# Designing a nanobody against cytochrome c

The target is cytochrome c from a Bacteroidia bacterium, possibly a single domain of the protein.

Target sequence: MKKQSKLQYPIVLALSCILASSAFTDPQIPWVAPEAVNKVENALPHSAEVVSLGKKLYESTCWTCHGLDGKGDGPAAATLQVKPADHTSLKIQSESDGAIFWKISTGRGDMQAYNKLFTVRERWALVHYIRSLSSKR

Starting nanobody, numbered sequentially along the chain: EVQLVESGGGLVQAGGSLRLSCAASGSISGIDAMGWYRQAPGKQRVVVASIFSDGIIDYSNSVKGRFTISRDNAKNTVYLQMNSLKPEDTAVYYCWLLNDGIRQYWGQGTQVTVSS

Structure prediction before any mutation:
């Protein structure tokens, strides 16, 4: 039983060069919620009242970075280290309600944590409003 | 650890009423919300009514005006009074409890069947 990986050495080197080129592009680190939060279901029924609450909160607090239409193009966006999410995008709309709620609650970098500023109900209302932004894509 | 036990389901004719109950037991602290989901055959489970720790109540549009959620805080029990029942309300109804923002507990479910 002798391992004969020596025959694969030139192929491994070629793949290593390709991977090194990818590392030099320095892509933004993806914001991935813990897998467990994908099981968390939205605590608020969908309703016009809930979406309206979410809209009000969004337009008072979130819009300066995310924009009034949620496209990540708010007036402060250019000053941030990481571009604000486009809440109209398929990428964001494919995330679970629990993942979006977790991100609002926990924050990262320039996106502050809202778990002490907004109630649980208010953060779920923001999730409902963010879902409504898919129509503006 | 929290346990939820539902009761009160059954078979009822359209236009009738049922009252569901859900008792929570165990180590209960920091309850953010309690409420009811339902799952109709072949469909995803959806929230129909929620009552938050500050007393705010939210209903889905499909049940608003017909269903009433209430809570007895001393017993950690939530109720769902369901009036003017329609065949579309046929589902398994699940009690749920939200703790610490993201920790959810589920009851076993109780069947509600509304015949036309």
């Amino acid at each position: 039983m002798k391992k004969q990986s020596k025959l694969q050495y030139p192929i491994v080197l070629a793949l290593s060069c390709i991977l090194a080129s990818s590392a030099f592009t320095d892509p933004q680190i993806p914001w991935v919620a813990p897998e467990a939060v994908n099981k968390v279901e939205n605590a608020l029924p969908h309703s016009a009242e809930v979406v309206s609450l979410g809209k009000k909160l969004y337009e008072s607090t979130c819009w300066t970075c995310h924009g009034l239409d949620g496209k990540g193009d708010g007036p402060a966006a250019a000053t941030l280290q990481v571009k604000p999410a486009d809440h109209t995008s398929l990428k964001i709309q494919s995330e679970s309600d629990g993942a979006i709620f977790w991100k609002i609650s926990t924050g990262r970098g320039d996106m502050q944590a809202y778990n002490k500023l907004f109630t649980v109900r208010e953060r779920w209302a923001l999730v409902h409003y963010i879902r409504s932004l898919s129509s503006k894509r | 650890e929290v346990q939820l036990v539902e009761s009160g389901g059954g078979l009822v004719q359209a236009g009738g009423s049922l009252r569901l109950s859900c008792a929570a037991s165990g180590s209960i602290s920091g309850i953010d919300a309690m409420g009811w989901y339902r799952q109709a055959p072949g469909k995803q489970r959806v929230v129909v009514a929620s009552i938050f720790s500050d007393g705010i109540i939210d209903y889905s549009n499909s049940v608003k005006g017909r269903f009433t959620i209430s809570r007895d805080n001393a017993k950690n029990t939530v109720y769902l009074q369901m009036n003017s029942l329609k065949p579309e309300d046929t589902a398994v109804y699940y009690c749920w409890l939200l703790n610490d923002g993201i920790r959810q507990y589920w009851g076993q479910g109780t069947q509600v069947t509304v015949s036309s």

None of these binders has been made or tested, so all structures and binding effects are computed predictions.

## CDR2 and the target loop around A43

What happens when the starting nanobody takes S50->Q + G101->R? The predicted effect is strongly negative. Binder S50, in CDR2, hydrogen-bonds to the backbone of target A43, while binder G101, in CDR3, only grazes target F101 and V120. The variant cannot be placed reliably on the target. Glutamine may be too long for serine's spot, though the two mutations are not separated here.

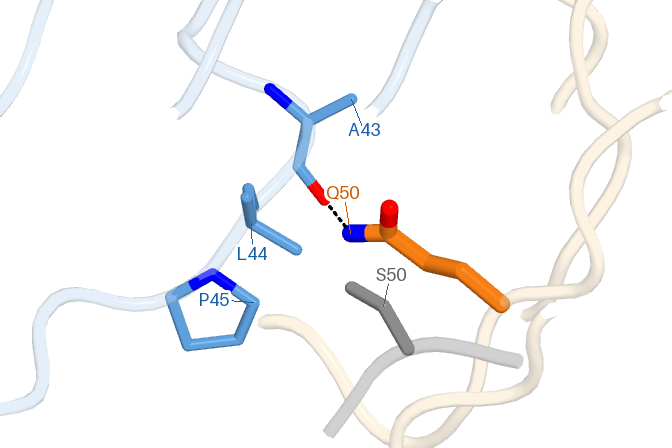
Binder S50->Q beside target A43, L44 and P45, with the old side chain in gray, the new one in orange and target residues in blue. Each close-up shows one of several predicted models, with close polar atoms joined by dashes; a bond that most other predictions lack is treated as absent in the text.

How does S50->I + G101->N compare with the start? Its predicted effect is also large and negative, again without a trustworthy pose. Isoleucine has no hydroxyl to offer the backbone of target A43, a plausible cause, although the asparagine could contribute.

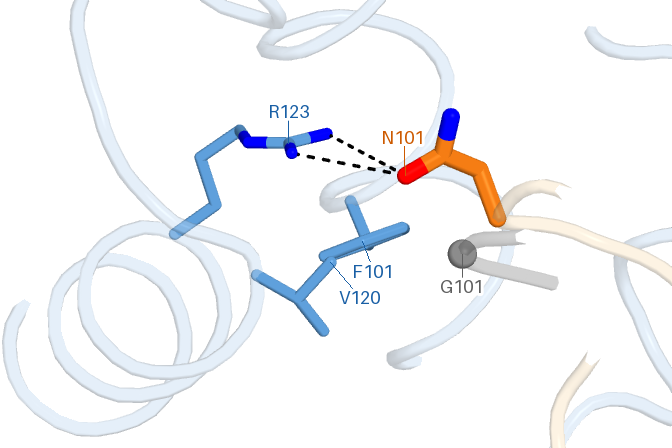
Binder G101->N with target F101, V120 and R123.

And S50->R + F52->M? This step has a strongly negative predicted effect, so the start remains the incumbent, the best design so far. The ring of binder F52 lies against target A43, L44 and R121. The new contacts are too uncertain to read, but removing that ring while putting a long, charged side chain in serine's place probably disrupts the patch.

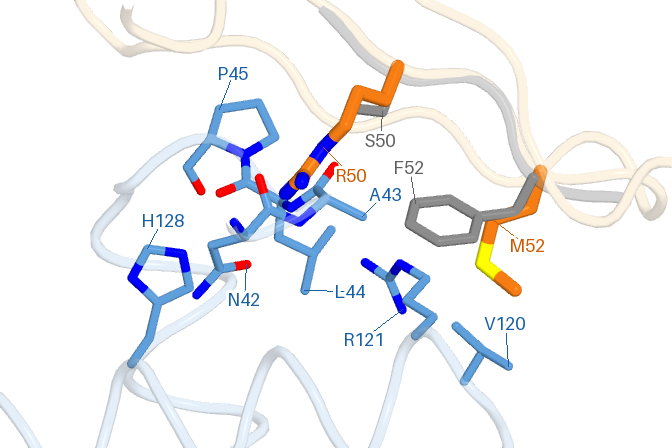
Binder S50->R + F52->M laid onto the earlier pose, with target residues including A43, L44 and R121.

## The CDRs and the target helices

What does N99->T do in CDR3? The predicted effect is neutral, and the incumbent stays. Neither asparagine nor threonine keeps a lasting contact with the target, so there seems little to gain or lose.

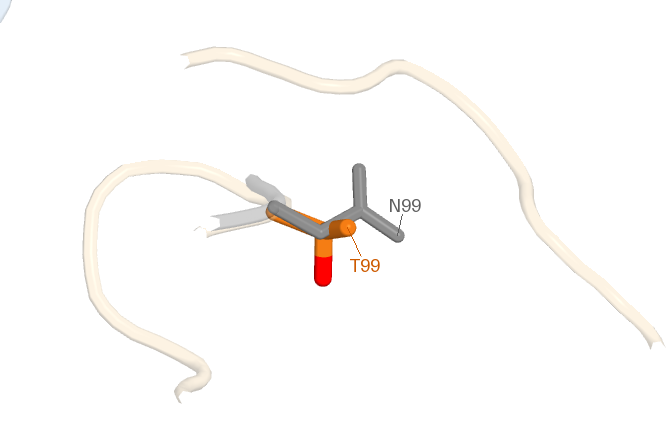
Binder N99->T, with no target residue near enough to draw.

What comes of I56->V + I102->M? The predicted effect is positive, and both mutations enter the new incumbent. In CDR2, valine rests against target R121 as isoleucine did. In CDR3, binder I102 touched target F101, whereas methionine also reaches target V37 and V40. A longer, flexible, nonpolar chain suits that hydrophobic surface, but this step cannot show which mutation is responsible.

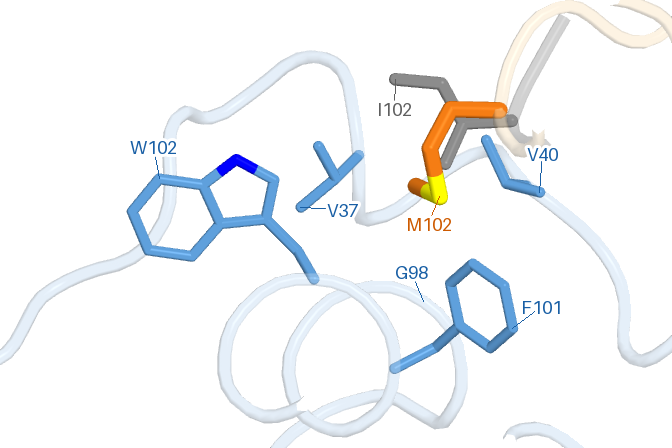
Binder I102->M among target V37, V40, G98, F101 and W102.

How does the incumbent respond to L98->M? The predicted effect is about nil, so leucine stays. Binder L98 only brushes target A43, V120 and W124, while methionine settles against target F101 and W124. Elsewhere, binder F52 gains target V120 and binder M102 gains target W102.

Losses may offset these gains. Binder V47 leaves target L44, binder Q104 stops packing against target E41, and the salt bridge from binder K64 to target E49 disappears.

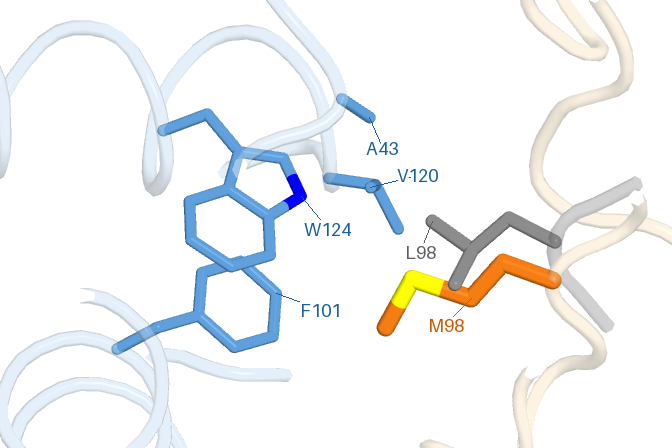
Binder L98->M with target A43, F101, V120 and W124.

What about G30->R, in CDR1? Here the predicted effect is positive, and the arginine is carried forward. Neither residue holds a steady contact with the target, so direct contacts do not explain the result. Elsewhere, binder F52, L98 and M102 gain packing with target V120, W124 and W102 respectively, while binder K64 loses its salt bridge to target E49. A change in loop shape or overall charge might be at work.

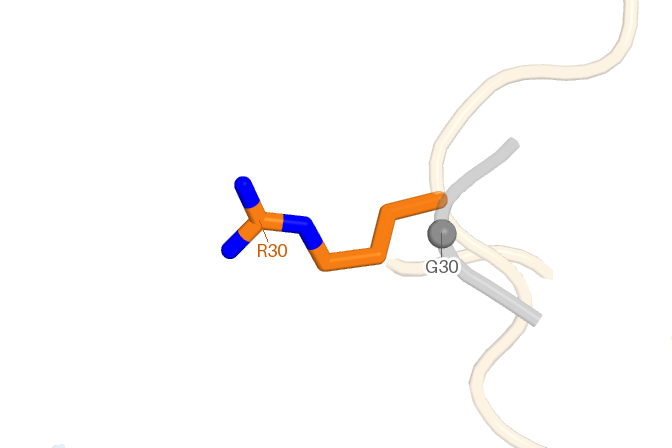
Binder G30->R, with no target residue within drawing range.

## The surfaces around target R121 and F101

Where does S50->W + F52->E lead? It has a large negative predicted effect, and no dependable pose emerges. In the incumbent, binder S50 bonds to the backbone of target A43, and binder F52 covers target A43, L44, V120 and R121. Glutamate could in principle pair with that arginine, but it is a poor match for the nonpolar neighbors, and tryptophan may crowd the backbone.

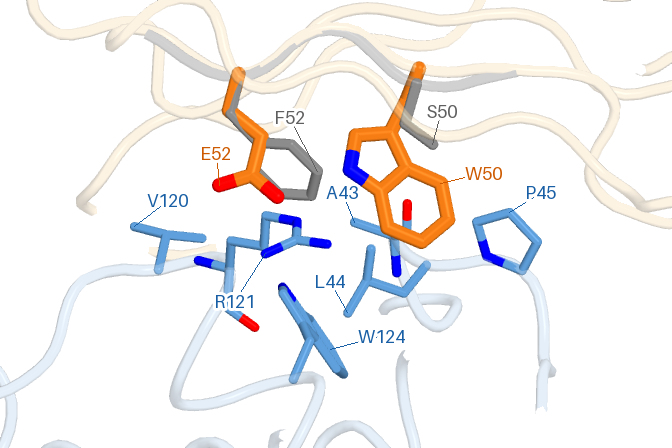
Binder S50->W + F52->E laid onto the earlier pose, with target residues including A43, L44, V120 and R121.

What follows from M102->I + R103->E? The predicted effect is negative, and the pair is dropped. Binder M102 spans target V37, V40, G98, F101 and W102, of which isoleucine keeps only F101. Binder L98 also loses target W124. Binder position 103 has no stable contact before or after, but its charge reverses, so either lost packing or charge could matter.

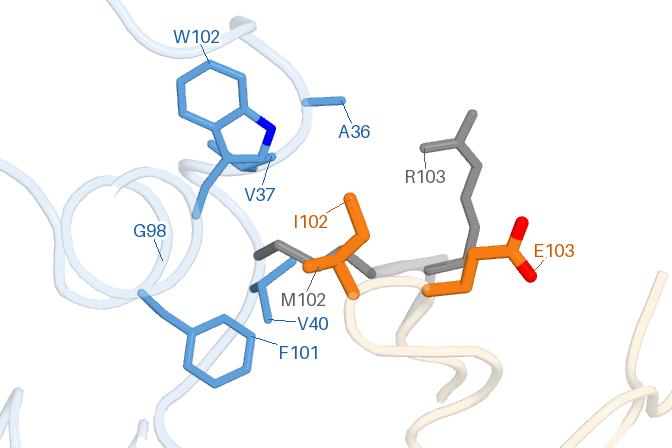
Binder M102->I + R103->E with target residues including V37, V40, F101 and W102.

How does F52->L + D54->T fare? Its predicted effect is strongly negative. Leucine keeps target R121 but gives up target A43, L44 and V120, and binder position 54 stays out of steady contact. Binder Q104 trades packing against target E41 for a hydrogen bond to the backbone of target K39. The missing ring is the likelier cause, though it is not isolated.

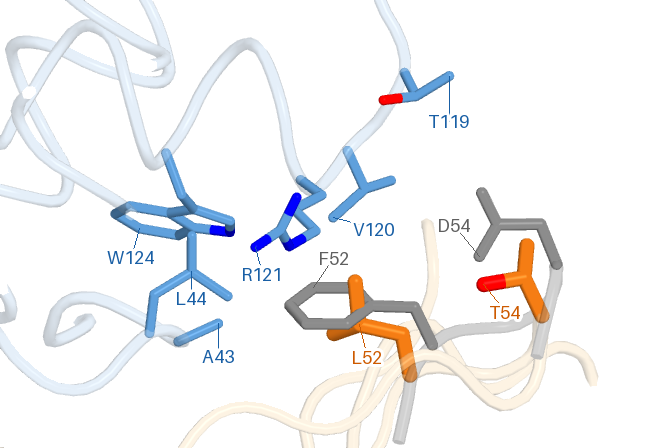
Binder F52->L + D54->T with target residues including A43, L44, V120 and R121.

What if the only mutation is D58->N? The predicted effect is negative by a wide margin. Asparagine still lies against target L44 and P45, but it cannot keep aspartate's salt bridge to target R121. Binder D54 takes up a bridge to that arginine and binder K64 regains target E49, while binder F52 and L98 lose target V120 and W124 respectively. Since the two side chains are close in shape, the inference is that a negative charge matters at this particular position.

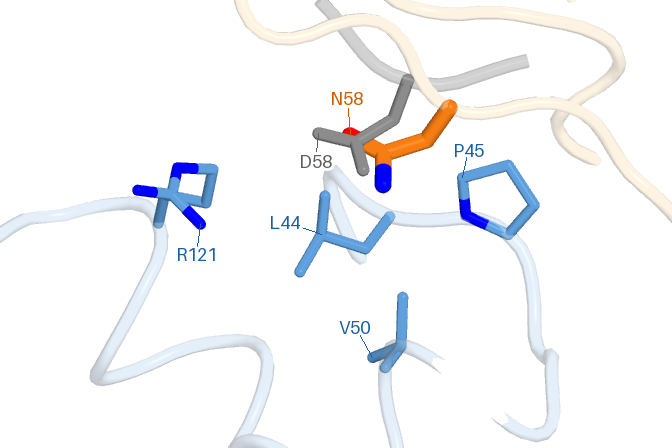
Binder D58->N with target L44, P45, V50 and R121.

And F52->I by itself? This too has a strongly negative predicted effect. Isoleucine retains target L44, V120 and R121 but loses target A43. Binder L98 gains target V40, and binder Q104 again swaps packing against target E41 for a bond to the backbone of target K39. Hydrophobicity alone appears insufficient, and a broad, flat ring probably fits here better than a branched chain.

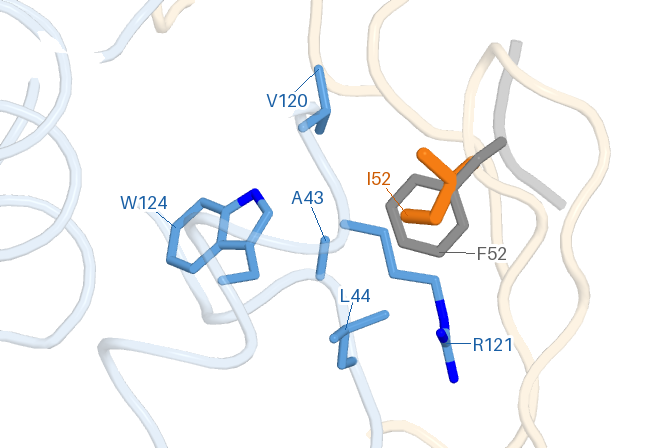
Binder F52->I with target A43, L44, V120, R121 and W124.

What does G101->R + M102->I bring? The predicted effect is positive, making this variant the incumbent. The contacts do not explain why: binder position 101 has no lasting partner either way, and isoleucine keeps target F101 and W102 while losing target V37, V40 and G98.

The same return to isoleucine had a negative predicted effect alongside R103->E, so the accompanying mutation matters, perhaps through the charge of CDR3. Binder G101->R also appeared in the first step, which now points suspicion there toward S50->Q.

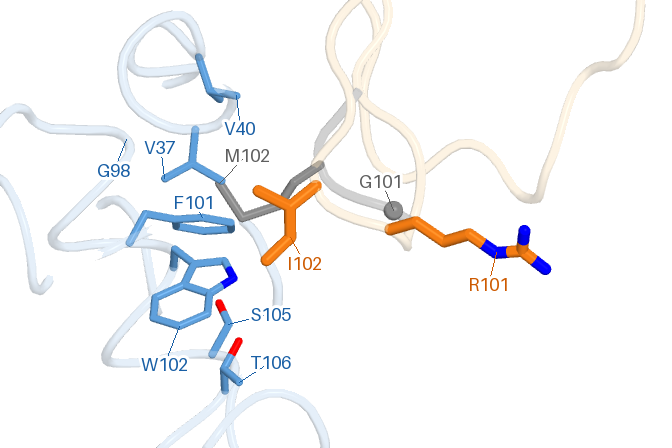
Binder G101->R + M102->I with target residues including V37, V40, F101 and W102.

## Polar side chains facing target V120, R121 and A43

What is the result of D32->K + D58->Q? A large negative effect is predicted. Binder D32 sits against target V120, and binder D58 touches target L44, P45 and R121, forming a salt bridge with the arginine. The variant's placement is unreliable. Losing the charge at binder position 58 fits the result of D58->N, but the lysine may add its own penalty.

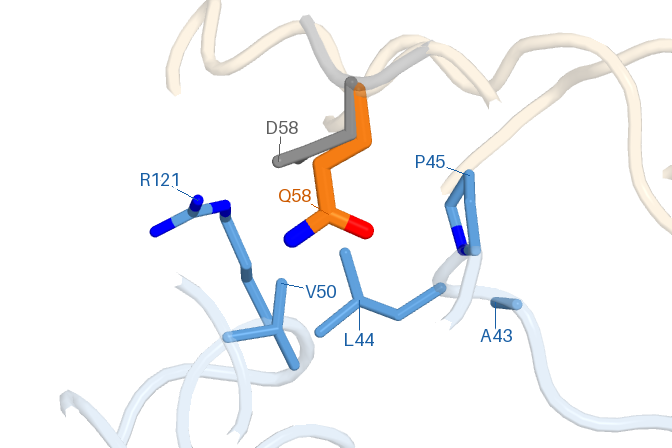
Binder D58->Q laid onto the earlier pose, with target residues including L44, P45 and R121.

How does S50->G turn out? The predicted effect is strongly negative, and the incumbent stands. Glycine loses the hydrogen bond to the backbone of target A43 and makes no steady contact in its place. Crowding cannot explain this result, so the missing hydroxyl is the simplest inference covering every replacement tried at this position.

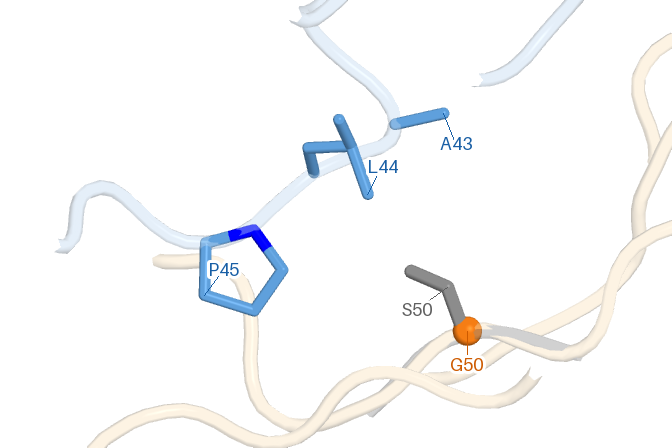
Binder S50->G with target A43, L44 and P45.

## The whole interface

The best design carries G30->R + I56->V + G101->R, with binder position 102 back at isoleucine. Relative to the start, the predicted effect is strongly positive, and the interface is modelled with confidence.

Final nanobody: EVQLVESGGGLVQAGGSLRLSCAASGSISRIDAMGWYRQAPGKQRVVVASIFSDGVIDYSNSVKGRFTISRDNAKNTVYLQMNSLKPEDTAVYYCWLLNDRIRQYWGQGTQVTVSS

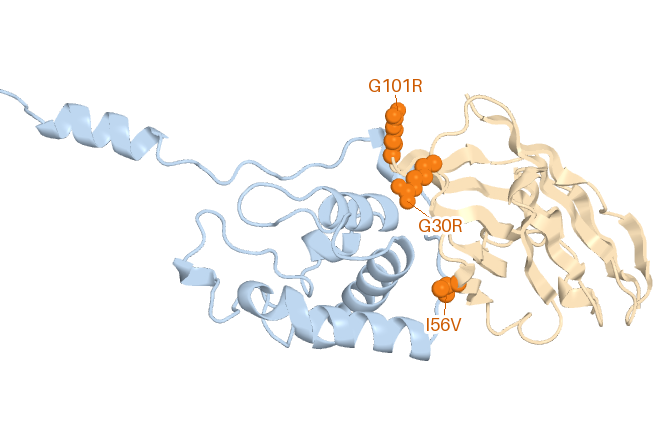
The final complex, with the target in pale blue, the binder in pale orange and the side chains that differ from the start as orange spheres.

The predictions favor keeping the core of CDR2: a small hydroxyl at binder S50 for the backbone of target A43, an aromatic ring at binder F52 across target A43, L44, V120 and R121, and a carboxylate at binder D58 for target R121.

Around that core, the favored design has nonpolar side chains, with binder V56 against target R121, binder L98 against target W124, and binder I102 against target F101 and W102. Methionine also appears acceptable at binder positions 98 and 102. Binder Y37, V47, W96, Q104 and W106 line the target stretch from V40 to P45, though none was varied.

The predictions also lean toward arginine at binder positions 30 and 101, outside steady contact, with only the former tried alone. They argue against replacing binder S50 with glycine or a bulkier residue, trading the ring of binder F52 for an aliphatic chain, or neutralizing binder D58.